How does a small protein grip a surface crowded with negative charge? This site on flavodoxin, an electron-transfer protein from Ectothiorhodospira, is lined with glutamates and aspartates. Their carboxylates are comfortable in water, so a binder that covers them must offer salt bridges or hydrogen bonds in return, while also fitting the uncharged surface between them.

Target sequence: MARIGIFFGTTSGNTRKVAKMIKKKFDDETMAKPLNVNRVSADDIAGYDYLIFGTPTMGSGQLPGLSADCEEESWEEFMPTLEEVDFSGKTVALYGLGDQVGYPDEFVDALMEIHDVVTDRGGRVVGSWPTEGYTFNSSQAVVDGAFVGLVLDQDNQSDQTEARLEQWLKQIAPDFDLPV

Starting binder, a 64-residue minibinder: MTVEEALAKLNPEDREVFLEIRAQLKAQGKSEKDLKLLHYFFVRDVKYGRRFDSRLYDYFGLPR

Here is the predicted structure of the unmutated complex.
Amino acid sequence: MARIGIFFGTTSGNTRKVAKMIKKKFDDETMAKPLNVNRVSADDIAGYDYLIFGTPTMGSGQLPGLSADCEEESWEEFMPTLEEVDFSGKTVALYGLGDQVGYPDEFVDALMEIHDVVTDRGGRVVGSWPTEGYTFNSSQAVVDGAFVGLVLDQDNQSDQTEARLEQWLKQIAPDFDLPV
Amino acid sequence: MTVEEALAKLNPEDREVFLEIRAQLKAQGKSEKDLKLLHYFFVRDVKYGRRFDSRLYDYFGLPR
């Protein structure tokens, strides 16, 4: 069994693409194959001491799911299950996809919902990310001047995604016992 | 935040909308999963200041 679990919810496939970019950097003993949350149980998540969660933000600032006009169930339908997981002793890193130009007033807001569940359930969230280099009006995912996780914009800044991801992975490596 | 704490933060009109939706779910024999989702949506909307009450009728297949 891999040491690190990676779970995502997606709409257009960009969140899955990023999960695959992360997995590609590590062997199967270190990092599990990414799993879509619409196909997992609480036990799948509870089995890892190290976790990466990824989500886009939908237009009104919400997680993806049927109430956000997605074609499939996603994070929204999984949230009651996630809320039952005990995150004590677990280390979690988050990444969020947003469109800072199209949705500047709710930029990556949905990332904060996942952050709050993890911390409310005893987990340690690592991998905060600077807001420098982004242009937006407001975000619920900013705490003490930093995003609670890695922020990526595949609509407007896709050419920066690989570099941001590499830098972020180096940043969280000590907390995840990653080989660096 | 509990459902009871979220209810306490609402004005009476919005509180009655939530209670009506919950009563309709129970009357239709909807699953415990549906009730958990209703509670999730409700607490989320109160906590993060979001509204989509018309979508809850559509989401749960409820008559208006």

All structures and outcomes here come from computation, and no affinity has been measured. Each round makes a substitution in the template, the best binder so far. In the text, residues numbered below 60 are the binder's and the rest are the target's.

## Round 1: Tyr48 to Arg

What happens when Tyr48, in the binder's third helix, becomes Arg?

Prediction: The substitution is expected to hurt badly. Tyr48 rests against the target's Glu113 and Gln140, hydrogen-bonds to Asp116 and makes a backbone hydrogen bond with Gln140. The Arg variant has no reliable docked structure, so its contacts are unknown. Positive charge alone apparently cannot replace the ring and hydroxyl.

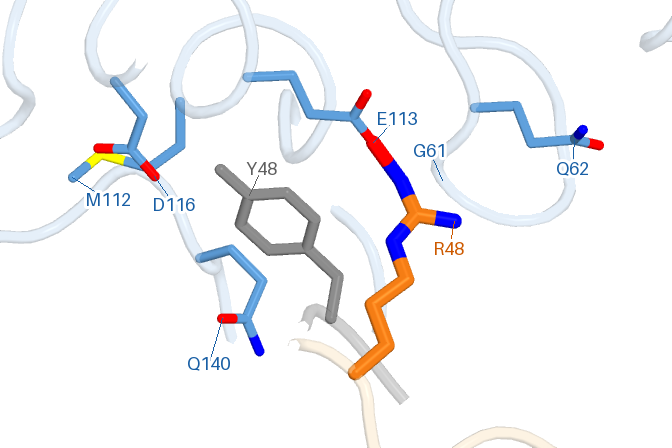
Tyr48 to Arg near Glu113, Asp116 and Gln140, with the old side chain gray, the new one orange and target residues blue. Throughout, dashed lines are the polar contacts of just the one model drawn; only those that persist from model to model count as bonds in the text.

## Round 2: Tyr48 to Pro

How does Pro fare at the same position?

Prediction: It is predicted to destabilize the complex severely. Again the binder cannot be placed with confidence. Pro lacks both the aromatic ring and the hydroxyl, and may also distort the helix. The template keeps Tyr48.

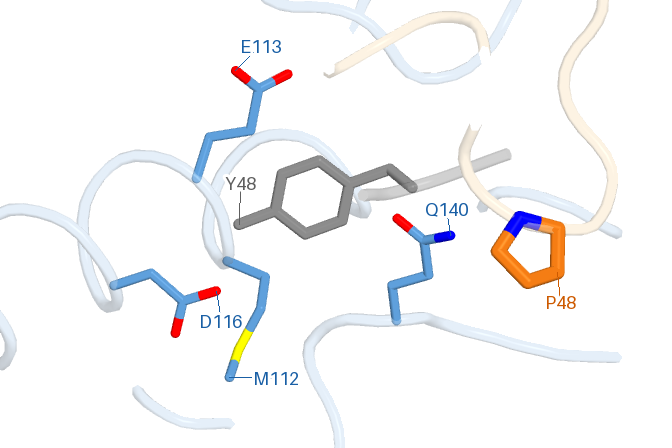
Tyr48 to Pro, laid onto the template's pose, near Met112, Glu113, Asp116 and Gln140.

## Round 3: Tyr40 to Arg

What if Tyr40, two turns earlier in that helix, becomes Arg?

Prediction: This is predicted to be very harmful. Tyr40 lies against the target's Glu76, Met79 and Pro80 and hydrogen-bonds to Glu113. No trustworthy arrangement emerges for the variant, but a flexible, charged chain plausibly covers this partly nonpolar patch less well than a ring.

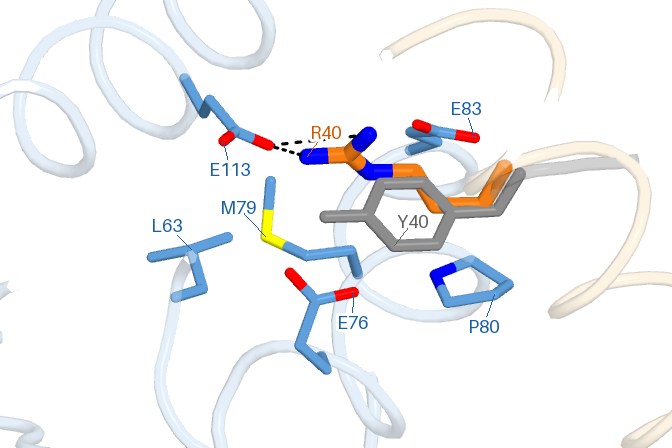
Tyr40 to Arg near Glu76, Met79, Pro80 and Glu113.

## Round 4: Leu37 to Phe

What does replacing Leu37 with the larger Phe do in the third helix?

Prediction: The change is expected to hurt. Like Leu, Phe touches the target's Glu77 and Pro80, but its neighbours shift. Tyr40 trades Glu76 for Glu83, and hydrogen bonds from Tyr48 to Gln140 and Tyr59 to Glu77 disappear. Despite new polar contacts from Arg44 and Arg55, the extra bulk seems to spoil the fit.

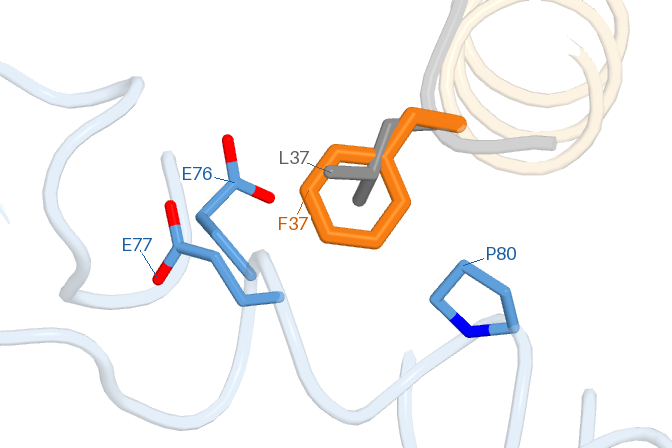
Leu37 to Phe near Glu76, Glu77 and Pro80.

## Round 5: Lys33 to Arg

Earlier in the same helix, what follows from changing Lys33 to Arg?

Prediction: Arg is predicted to stabilize the complex. Both residues form a salt bridge with the target's Glu73, so the partner is unchanged. Arg's longer reach and flat guanidinium group may pair better with the carboxylate. Arg33 enters the template.

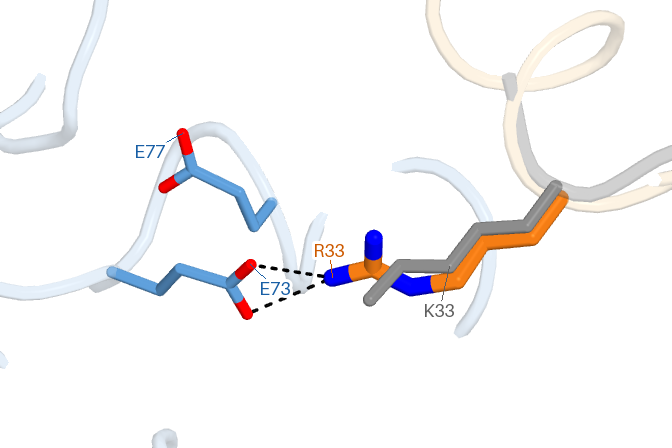
Lys33 to Arg near Glu73 and Glu77.

## Round 6: Tyr40 to Arg

With Arg33 in place, how does Tyr40 to Arg turn out?

Prediction: It is again expected to hurt greatly. This time there is a pose to inspect: Arg40 touches the target's Met79 and Pro80 and forms salt bridges with Glu83 and Glu113. However, it leaves Glu76, Arg50 comes off Gln62, and Tyr59 loses its hydrogen bond to Glu77. New salt bridges apparently do not repay the loss of the ring's fit.

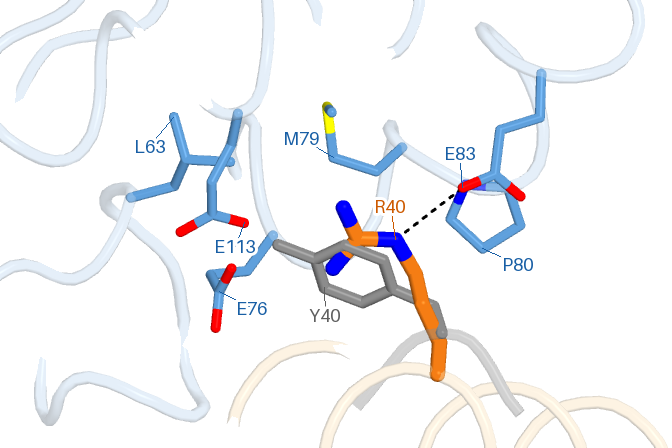
Tyr40 to Arg near Glu76, Met79, Pro80, Glu83 and Glu113.

## Round 7: Arg33 to Met

What happens if Arg33 becomes Met, long but uncharged?

Prediction: Met is predicted to be very harmful. The salt bridge to the target's Glu73 goes, and Met only grazes Thr81. Lys36 and Arg50 lose packing, and Tyr40 shifts from Glu76 to Glu83. The charge pair may help hold the helix in position.

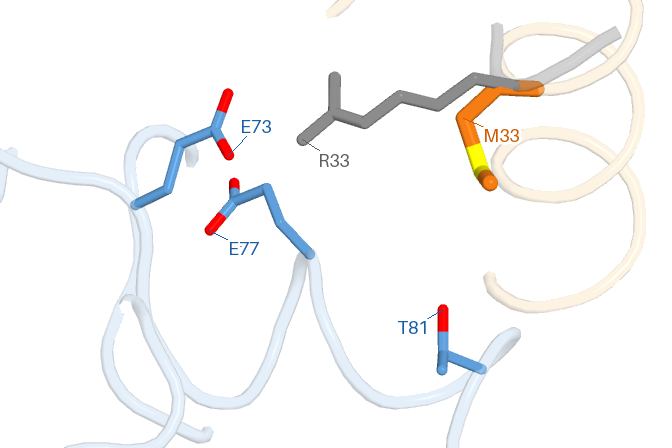
Arg33 to Met near Glu73, Glu77 and Thr81.

## Round 8: Leu56 to Met

In the binder's fourth helix, what is the effect of changing Leu56 to Met?

Prediction: The substitution is predicted to be helpful. Neither side chain makes lasting contact with the target, and the only interface change is that Lys36 stops touching Pro80. The contacts do not explain the gain, though packing within the binder might. Met56 is carried forward.

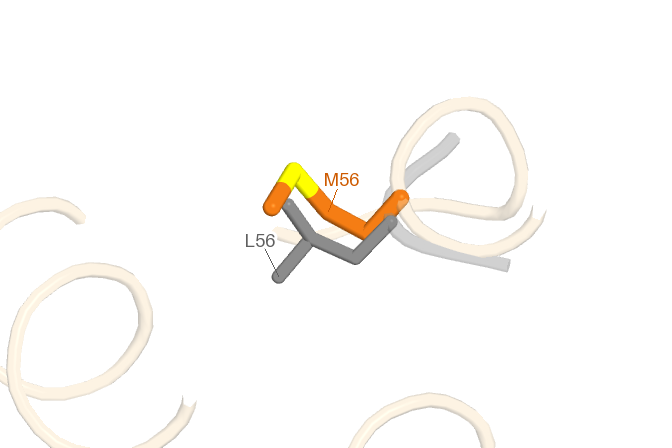
Leu56 to Met, with no target residue close enough to draw.

## Round 9: Leu37 to Lys

How does a positive charge fare in the third helix when Leu37 becomes Lys?

Prediction: Lys is predicted to destabilize the complex greatly. It keeps the target's Pro80 but loses Glu77 and forms no salt bridge. Arg33 parts from Glu73, Phe41 leaves Ser67, and Tyr40 moves from Glu76 toward Glu83 and Val117. Taken with Phe, this suggests that the position needs a nonpolar side chain of moderate size.

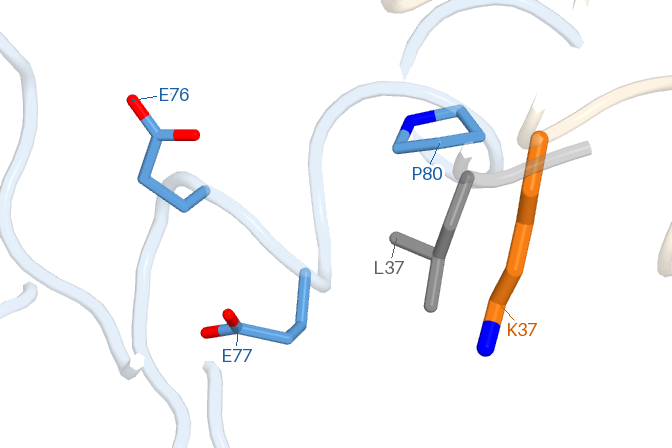
Leu37 to Lys near Glu76, Glu77 and Pro80.

## Round 10: Tyr48 to Trp

What if Tyr48 becomes another aromatic residue, Trp?

Prediction: Trp is expected to hurt. It still lies against the target's Glu113 and Gln140 and also reaches Met112, but the hydrogen bonds to Asp116 and Gln140 vanish, and Arg50 comes off Gln62. The setback is smaller than with Arg or Pro, suggesting that a ring does part of the job and Tyr's hydrogen bonding adds to it.

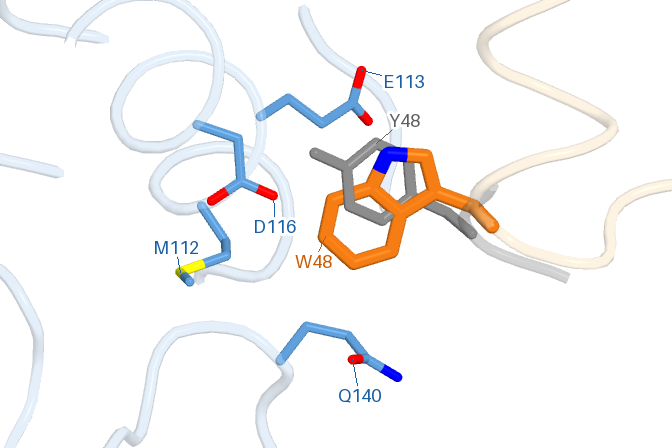
Tyr48 to Trp near Met112, Glu113, Asp116 and Gln140.

## Round 11: Arg33 to Ala

What comes of shortening Arg33 to Ala?

Prediction: This is predicted to be harmful. Ala has no persistent target contact, so the salt bridge to Glu73 is lost while the rest of the interface holds. That makes it the cleanest evidence for the value of this charge pair.

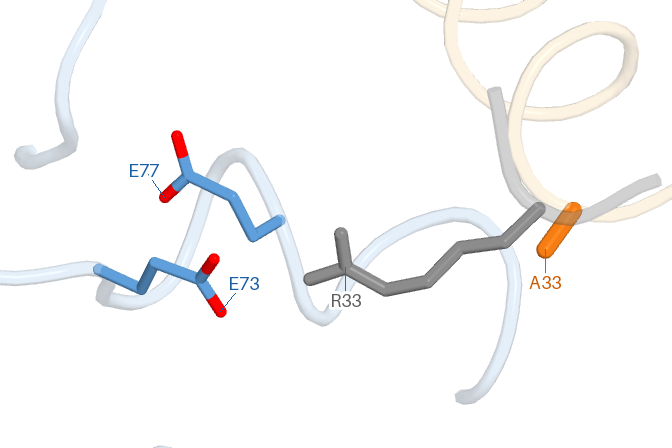
Arg33 to Ala near Glu73 and Glu77.

## Round 12: Tyr59 to Asn

How does the complex respond when Tyr59, in the fourth helix, becomes Asn?

Prediction: The change is expected to hurt badly. Tyr59 covers the target's Leu66 and Ser67 and hydrogen-bonds to Glu77, whereas Asn touches only Ser67. Tyr48 also loses Gln140 and Tyr40 slips from Glu76 to Glu83, although Arg44 gains a salt bridge with Glu113. Asn is probably too short to span from Leu66 to Glu77.

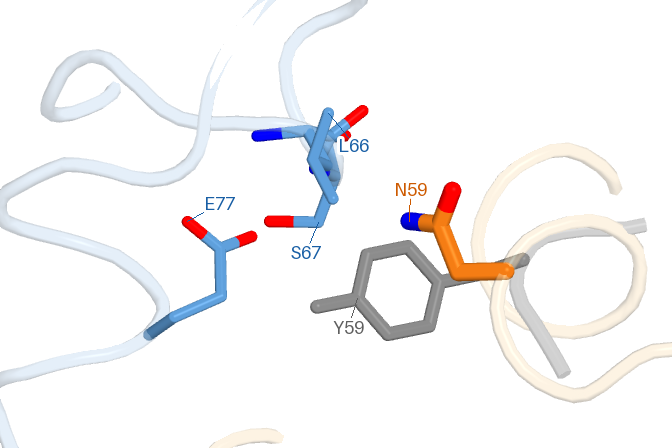
Tyr59 to Asn near Leu66, Ser67 and Glu77.

## Round 13: Arg33 to Phe

What does an aromatic ring do at position 33, with Phe replacing Arg?

Prediction: Phe is predicted to destabilize the complex strongly. It settles against the target's Pro80 instead of pairing with Glu73, and Tyr40 loses Glu76. Both Phe and Met fare worse than Ala, perhaps because they disturb neighbouring contacts as well as removing the charge. Arg33 stays.

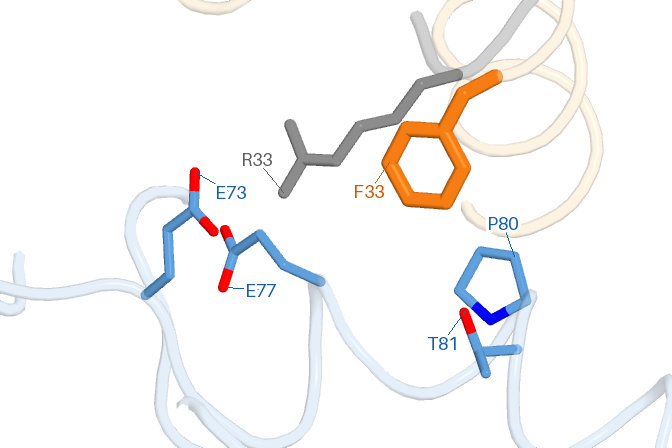
Arg33 to Phe near Glu73, Glu77, Pro80 and Thr81.

## Round 14: Leu10 to Ala

In an early loop of the binder, what happens when Leu10 becomes Ala?

Prediction: Ala is expected to help. Neither residue holds a contact with the target, and the interface contacts are unchanged, so they leave the gain unexplained. Ala10 joins the template.

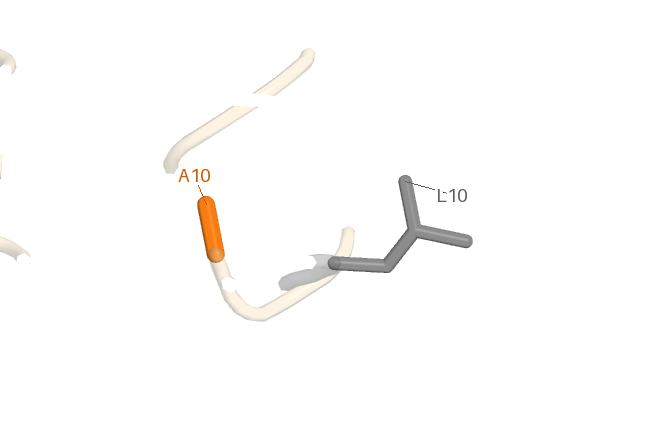
Leu10 to Ala, with no target residue close enough to draw.

## Round 15: Lys26 to Ile

What is the effect of changing Lys26 to Ile in the second helix?

Prediction: It is predicted to be harmless, with no clear benefit. Neither Lys nor Ile steadily touches the target, which probably explains the indifference. The template keeps Lys26.

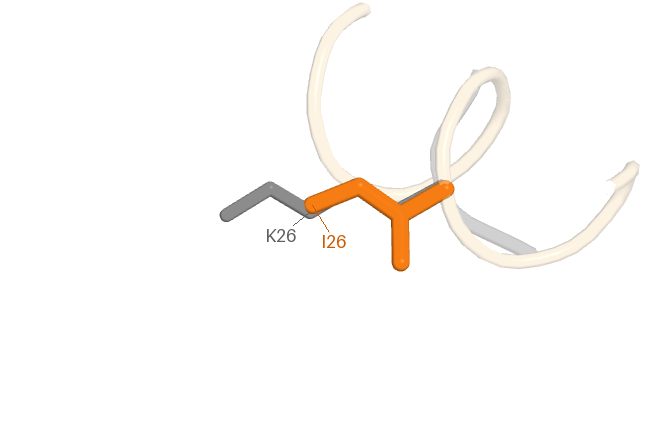
Lys26 to Ile, with no target residue close enough to draw.

## What this target wants

The best design combines Lys33 to Arg, Leu56 to Met and Leu10 to Ala. Its interface is modelled with confidence and is predicted to be far better than the starting one.

Final binder: MTVEEALAKANPEDREVFLEIRAQLKAQGKSERDLKLLHYFFVRDVKYGRRFDSRMYDYFGLPR

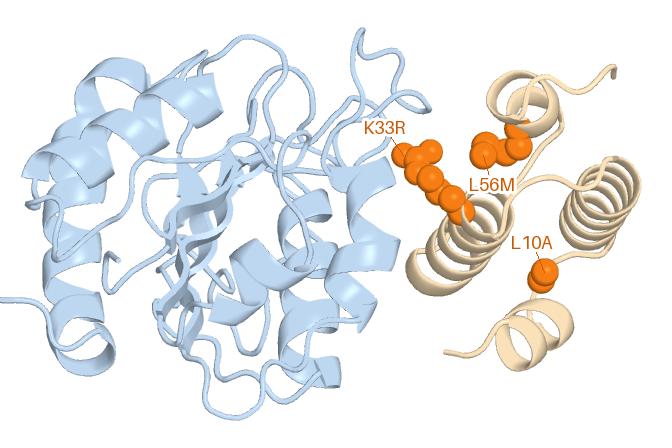
The whole final complex, with the target pale blue, the binder pale orange and side chains that differ from the start as orange spheres.

The predictions favor tyrosines that both pack and hydrogen-bond: Tyr40 on the target's Met79 and Pro80 with a bond to Glu113, Tyr48 on Gln140 with a bond to Asp116, and Tyr59 on Leu66 with a bond to Glu77. They also favor a moderately sized nonpolar Leu37 against Glu77 and Pro80, and a positive charge at position 33, preferably Arg, for Glu73.

Further salt bridges join Lys36 to Glu84, Arg44 to Glu76, Lys47 to Asp116 and Arg50 to Glu113, while Phe41 rests on Ser67 and Glu76. These positions are untested here. Met56 and Ala10 are favored for reasons the contacts do not reveal.

The predictions argue against removing the charge at 33, enlarging Leu37 or replacing the interface tyrosines. Acidic as this target is, they favor keeping positive charge where it already pairs with a carboxylate, rather than adding it at the packing positions 37, 40 and 48.